The target was a bacterial DUF3237 domain-containing protein.

Target sequence: MDDAKTEELLLEFTGHNTTRSIKAFAPEGISLESNLEGEAHGVFDSTFYATFDALAKPDGTIEYETRQIHTTTDGQTVLIELSGTSTRVSPTQNRFVGQNTFRTASEQLGWLNGITARHEGEYDPVVGEQRVRVYGTR

Starting minibinder: MSFREEVKKYAKIARALGSGFQIDTVVALFSQNPKYSSLSSELREALRKAKSDEDFDKVVDSFLDKVS

Predicted starting complex, target first:
């Protein structure tokens, strides 16, 4: 996979937490989940629902997996699966980086199915909002 | 590990998740411990009023001290 310099911006999405739940306290950290809702713009425009599953570790990092179901404005469904690592930068900002894949039956968007994309973003833990940029090579 | 140590450990881990998760973490730990579970409602209310990490920690210590 080429570095970020050869990638194009495919999507930007914003989201906010709707629910959250602690699953477990363990020696390795806090296991947790939350749901999110949001919207995306870019190679398609959509709204989405997401589930977020994470481990917050004693060293201050958070490892996560997220599944998003997007409904595009022209009626297509795109599943995005994301994973990555988040760290606290300040009381109002966590930064995260990771990778994600796409699954869709859409003929128009089918080119996404062959991509492993890179994402980066910010989360404001005070208001429960995130902003994300997704990069990939066609 | 003592309950006090456990609460302090997980409250610190949860700080990176934000104040809502941090409150939920401490309240859940109290709720799961029979010696402290009756304090959970009052604890949540007090933690909601904390204005800094220092205030948060003082509230947690105060409630731990109510039993031990």
């Amino acid at each position: 996979m080429d570095d970020a310099k050869t990638e194009e911006l495919l999507l930007e999405f914003t989201g906010h937490n709707t629910t959250r739940s602690i699953k477990a306290f363990a020696p390795e950290g806090i296991s947790l989940e939350s749901n999110l809702e949001g919207e995306a713009h870019g190679v398609f425009d959509s709204t989405f629902y997401a589930t977020f599953d994470a481990l917050a570790k004693p060293d201050g990092t958070i490892e996560y997996e997220t599944r998003q179901i997007h409904t595009t404005t022209d009626g297509q469904t795109v599943l995005i699966e994301l994973s990555g690592t988040s760290t606290r930068v300040s009381p109002t900002q966590n930064r995260f980086v990771g990778q994600n894949t796409f699954r869709t039956a859409s003929e128009q968007l089918g080119w996404l199915n062959g991509i492993t994309a890179r994402h980066e973003g910010e989360y404001d833990p005070v208001v429960g909002e995130q902003r994300v940029r997704v990069y990939g090579t066609r | 590990m003592s309950f006090r140590e456990e609460v302090k450990k997980y409250a610190k881990i949860a700080r990176a998740l934000g104040s809502g998760f941090q409150i939920d973490t401490v309240v859940a730990l109290f709720s799961q411990n029979p010696k402290y579970s009756s304090l959970s409602s009052e604890l949540r209310e007090a933690l909601r009023k904390a204005k800094s990490d220092e205030d948060f920690d003082k509230v947690v210590d105060s409630f731990l001290d109510k039993v031990s």

Every structure and binding outcome described here was predicted by computation, not measured.

## Variant 1: L17I+S19P

Swapping in L17I+S19P gave a stronger predicted binder, which became the parent. In the binder's first helix, I17 kept leucine's contacts with target L32, A56 and I62 and also reached R20. In its second helix, P19 settled against target V126, where serine had found no lasting partner. Binder F21 picked up target I30, while D24 lost its salt bridge to target R20. The added packing probably outweighed that loss, though neither mutation was tested alone.

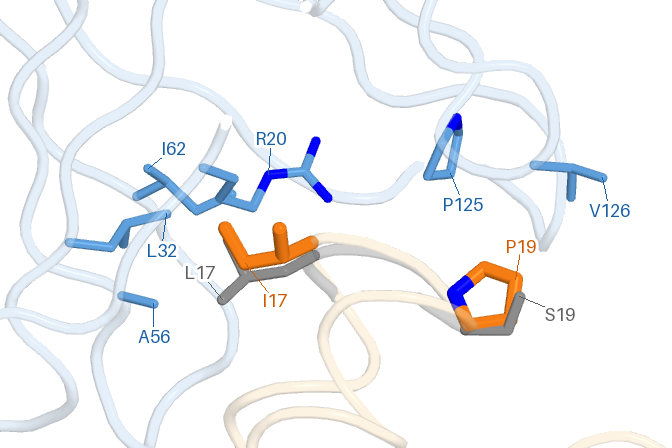
L17I+S19P, with old side chains in gray, new ones in orange, and target residues including R20, L32, I62 and V126 in blue. Each close-up shows one of several predicted models, with close polar atoms joined by dashes; the discussion ignores those that don't recur across predictions.

## Variant 2: I13L+G18T

The predicted affinity of I13L+G18T came out far below the parent's, and the binder could not be placed reliably. Binder I13 had nestled among target I30, A56, K57 and P58, while G18, in the loop between the first two helices, grazed target P125. Leucine's different branching may have fitted poorly, or the turn may have needed glycine's flexibility.

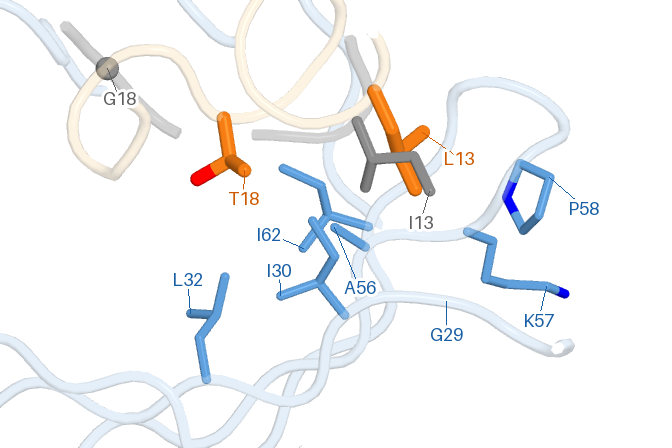
I13L+G18T with target I30, A56, K57 and P58.

## Variant 3: Y10W+A16L+F21Y

Once Y10W+A16L+F21Y was introduced, modelled binding became much weaker, with no convincing arrangement of the complex. In the parent, Y10 had lain against target F25 and I30 and hydrogen-bonded to the A26 backbone, A16 had bonded through its backbone to target N94, and F21 had covered target R20, I22, I30 and L32. All three side chains grew, so crowding was plausible.

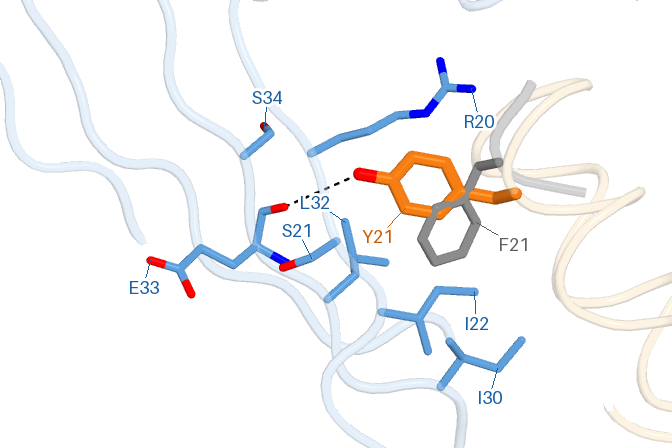
F21Y beside target R20, I22, I30 and L32.

## Variant 4: A16Q+F21R+A28V

For A16Q+F21R+A28V, computed binding was weaker than the parent's. This was despite new hydrogen bonds from binder Q16 to the target backbone at K57 and T61, and from R21 to target S21, E33 and S34, with V28 also meeting target F25. However, R21 gave up target I30 and L32 and brought a positive charge close to target R20, while binder I17 lost target R20 and A56. Repulsion and lost packing may have cost more than the hydrogen bonds returned.

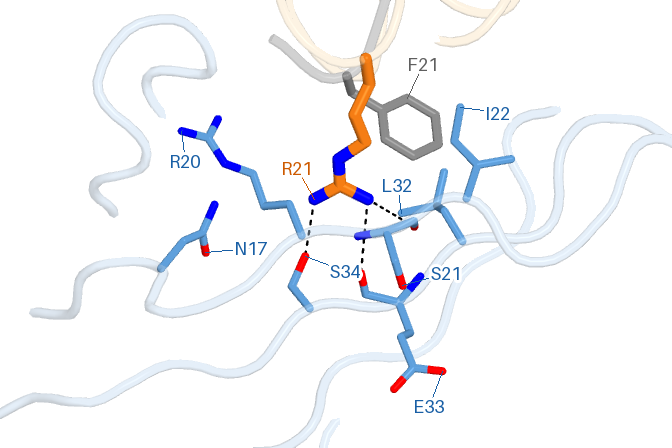
F21R among target R20, S21, I22, E33 and S34.

## Variant 5: I13Y+F21Q+Q32M

There was reason to expect much weaker binding from I13Y+F21Q+Q32M. No trustworthy complex emerged, so only the parent offered clues. Tyrosine may have been too large for binder I13's place by target I30 and P58, and glutamine replaced F21's hydrophobic ring with a neutral polar group. Binder Q32 had only brushed target F25.

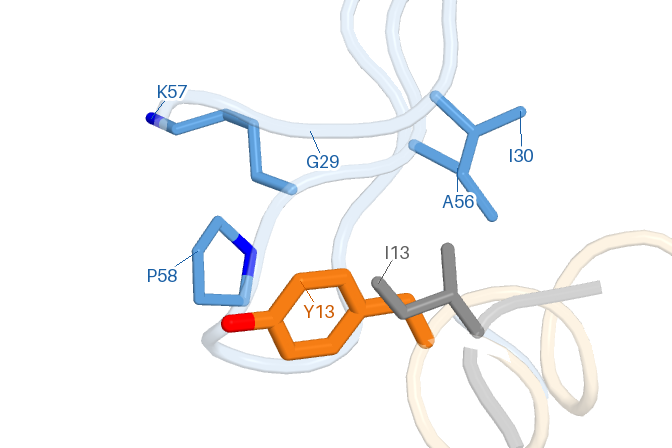
I13Y with target I30, A56, K57 and P58.

## Variant 6: A14L

Introducing A14L sharply lowered predicted affinity and left the binder's position uncertain. Binder A14, in the first helix, had made only glancing contact with target I30. I would infer that there was little room for leucine, either against the target or between the binder's own helices.

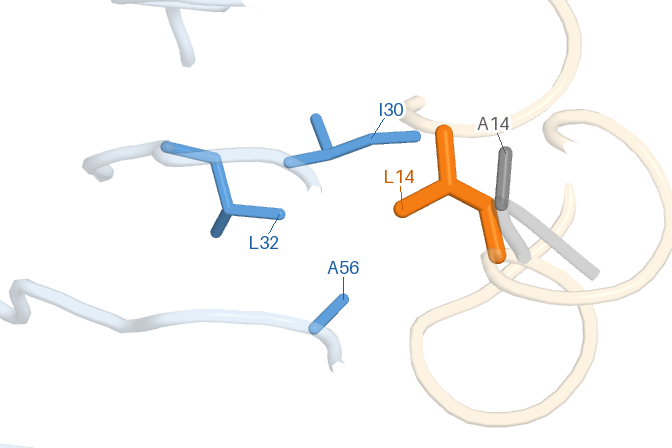
A14L near target I30, L32 and A56.

## Variant 7: F21L

Swapping in F21L left a weaker predicted binder. Leucine still touched target R20 and I22 but no longer reached I30 or L32. Binder I17 also lost target R20, and L29 lost target F25. The smaller side chain apparently surrendered hydrophobic contact and offered nothing in exchange.

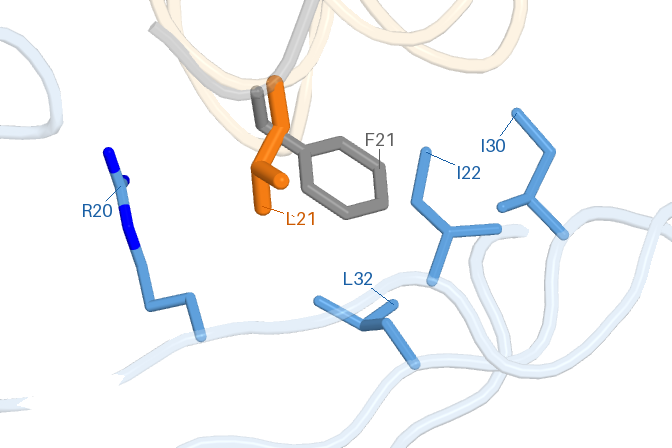
F21L with target R20, I22, I30 and L32.

## Variant 8: K9A+G18E+P19A

Modelled affinity for K9A+G18E+P19A was far lower than the parent's, and no dependable binding mode was found. The mutations removed binder K9, which had hydrogen-bonded to the backbone of target P27, and P19, which had rested on target V126. Replacing the adjacent glycine and proline may also have upset the turn into the second helix, but these effects could not be separated.

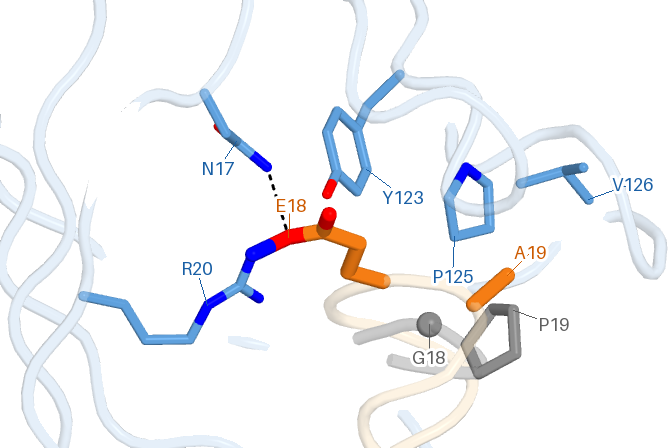
G18E+P19A near target R20, Y123, P125 and V126.

## Variant 9: F21E

Once F21E was introduced, the design became a tighter binder in the prediction and took over as parent. Glutamate abandoned the ring's contacts with target I22, I30 and L32, but lay along R20 and formed a salt bridge with it. Binder I17 traded target R20 and I62 for I30, P19 gained target P125, and L29 left target F25. Unlike leucine, glutamate seemed to repay the lost packing by complementing the arginine's charge.

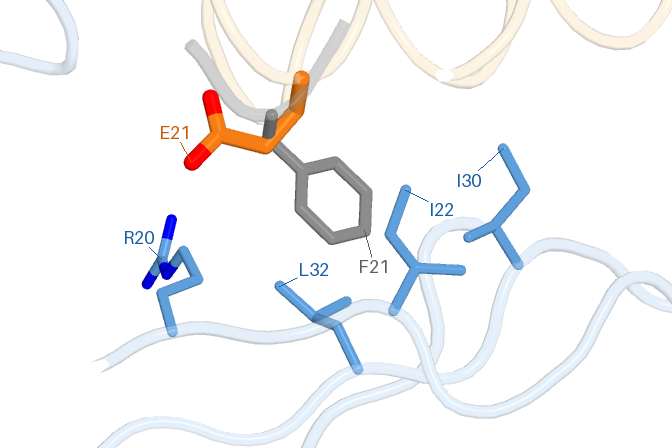
F21E beside target R20, I22, I30 and L32.

## Variant 10: Y10H+E21Q

In the case of Y10H+E21Q, predicted binding was far weaker than the parent's. Binder H10 still contacted target F25 and I30 but lacked tyrosine's hydrogen bond to the A26 backbone. Q21 still touched target R20 but, being neutral, could not form the salt bridge. With much of the packing preserved, one or both polar losses were the likely cause.

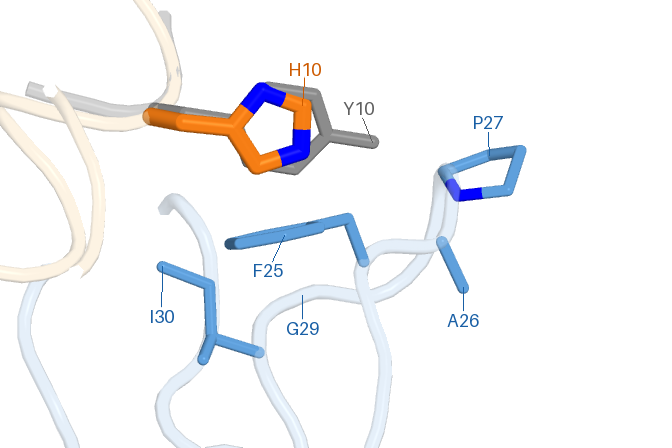
Y10H with target F25, A26 and I30.

## Variant 11: K9F

K9F was expected to strengthen binding, and it was carried forward. This first-helix position exchanged a hydrogen bond to the backbone of target P27 for packing against P58, and neighbouring binder Y10 added packing with target A26. Aromatic rings sit well on proline, which was probably worth more than a bond from a flexible lysine.

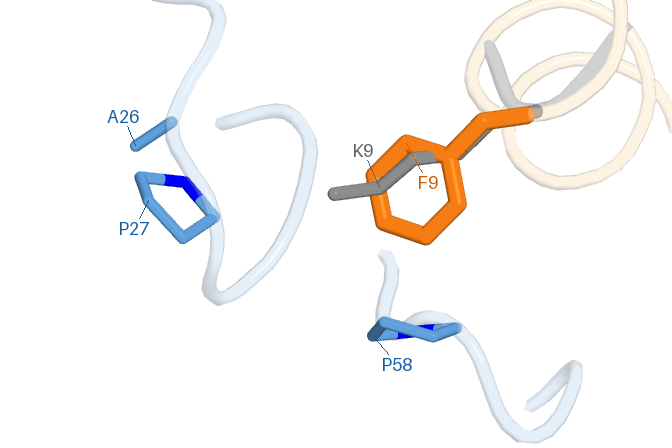
K9F near target A26, P27 and P58.

## Variant 12: G20H+T25S+A28I

Introducing G20H+T25S+A28I raised computed affinity, and all three second-helix mutations entered the parent. Binder H20 hydrogen-bonded to the backbone of target V126 and I28 reached target F25, both from positions that had lacked a consistent contact. S25 stayed against target F25 as threonine had, while binder E21 kept its salt bridge to target R20 but lost its packing there. Either new contact could have explained the gain.

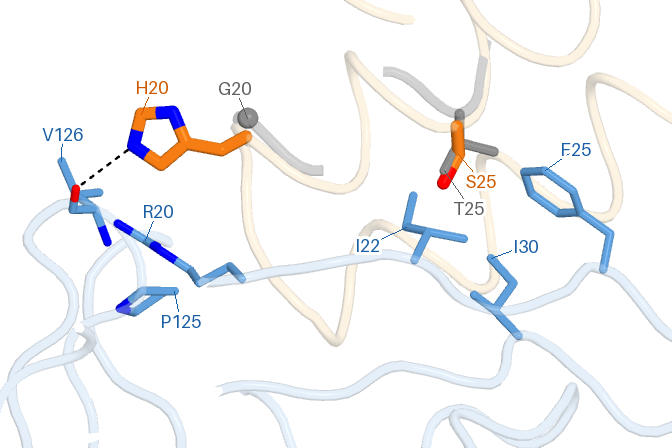
G20H+T25S with target R20, F25, P125 and V126.

## Variant 13: I17F+G18A+D24S

Swapping in I17F+G18A+D24S produced a much weaker predicted binder. Binder F17 met the same target I30, L32 and A56, A18 leaned on target P125, and S24, like the aspartate, hardly reached target I22. Binder E21 gained packing, but H20 lost its bond to target V126 and R15 its packing against target R88. These contacts did not explain so large a drop; strain from the ring or the lost glycine was possible.

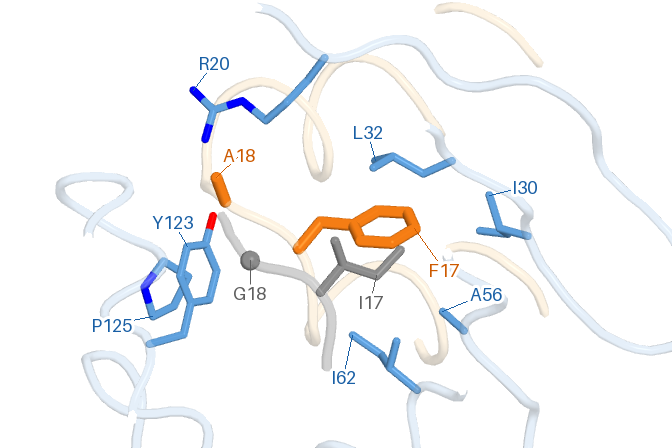
I17F+G18A among target I30, L32, A56 and P125.

## Variant 14: A16N

The A16N variant's predicted affinity seemed about equal to the parent's, so the parent stayed. Near the end of the binder's first helix, asparagine touched target G60 instead of I62 and kept the backbone hydrogen bond to target N94. Binder E21 lost its salt bridge to target R20 without evident net cost, suggesting that this exact pairing was dispensable.

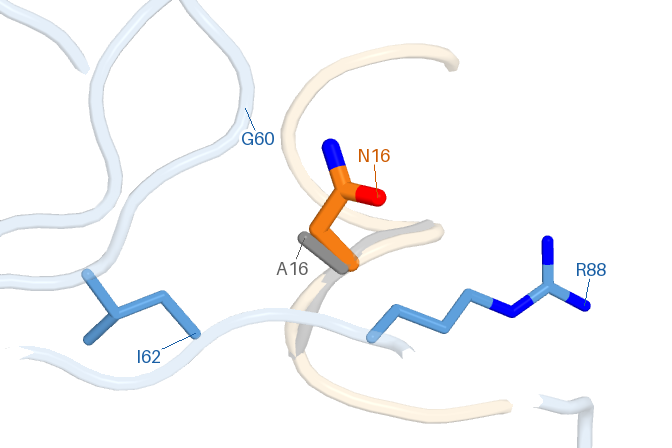
A16N with target G60, I62 and R88.

## Variant 15: R15N+A16R+E21M

With R15N+A16R+E21M in place, modelled binding became much weaker. Binder N15 replaced a like-charge contact with target R88 by a hydrogen bond, but R16 put a positive charge back beside that arginine. M21 packed against target R20, I22 and L32 at the price of the salt bridge. Binder D53 also lost its salt bridge to target R88, and P19 and H20 lost their respective contacts with target P125 and V126. Poorer charge matching at both target arginines was a reasonable reading.

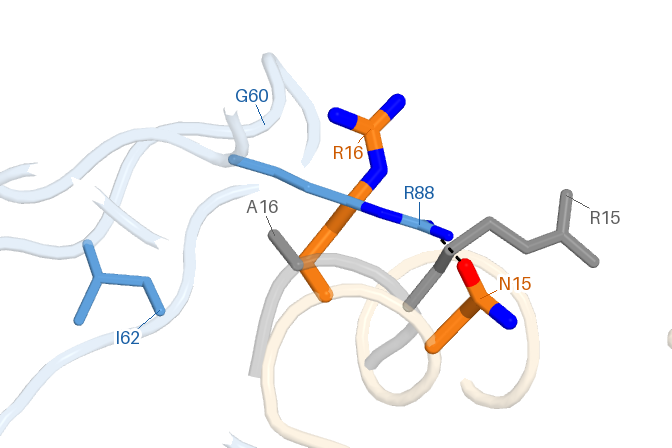
R15N+A16R beside target G60, I62 and R88.

## Variant 16: Y10I+A16L+E21F

For Y10I+A16L+E21F, computed binding fell far short of the parent's. Binder L16 added target G60, and F21 spread across target R20, S21, I22 and L32 but carried no charge. I10 retained target F25 and I30 without the A26 hydrogen bond. As with Y10H+E21Q, the tyrosine and the acid had gone together, and extra packing apparently could not compensate.

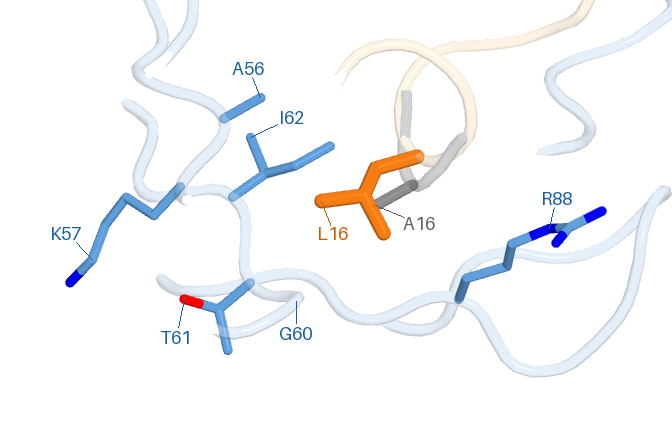
A16L near target G60, T61, I62 and R88.

## Variant 17: A16N+Q22F+S38G

There was reason to expect stronger binding from A16N+Q22F+S38G, and it became the parent. Binder N16 kept the backbone bond to target N94 but lost I62. H20 came to rest on target R20 as E21's salt bridge disappeared. Binder positions 22 and 38, in the second and third helices, had no persistent target contact before or after. The contacts left the gain largely unexplained; since A16N alone had changed little, an indirect effect of the other mutations was possible.

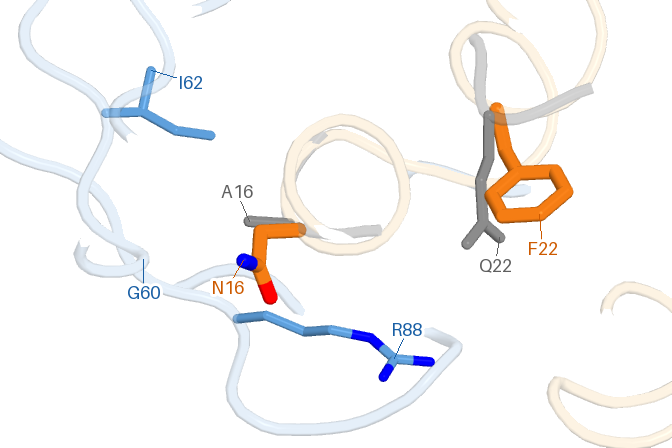
A16N+Q22F with target G60, I62 and R88.

## The final design

The best design was variant 17, predicted to bind far better than the start, with a confidently modelled interface. It carried K9F+A16N+L17I+S19P+G20H+F21E+Q22F+T25S+A28I+S38G.

Final sequence: MSFREEVKFYAKIARNIGPHEFIDSVVILFSQNPKYSGLSSELREALRKAKSDEDFDKVVDSFLDKVS

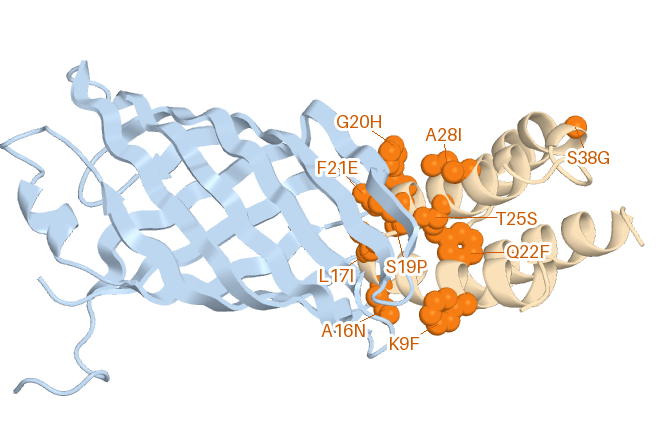
The final complex, with the target in pale blue, the binder in pale orange and side chains differing from the start as orange spheres.

## What this target wants

The predictions favored hydrophobic coverage of the target's strands. Binder I13 and I17 together covered target I30, L32, A56 and I62, while Y10, S25, I28 and L29 gathered around target F25. Tyrosine at binder position 10 also supplied a hydrogen bond to the target's A26 backbone. At the target's loops, the better designs placed an aromatic residue at binder position 9 against P58 and a proline at 19 against P125 and V126.

Near target R20, the predictions preferred glutamate at binder position 21 to phenylalanine or leucine, although the final E21 touched target I22 and had no salt bridge. Binder D53 paired with target R88, and the backbone at positions 16 and 17 bonded to target N94, with alanine or asparagine acceptable at 16.

The clearest things to avoid were leucine at binder positions 14 and 21. Replacing binder Y10, I13 or G18, enlarging I17, or adding arginine beside target R20 or R88 also accompanied weaker predicted binding, though always alongside other mutations. Overall, the predictions appeared to favor good fit and compatible charge over simply adding contacts.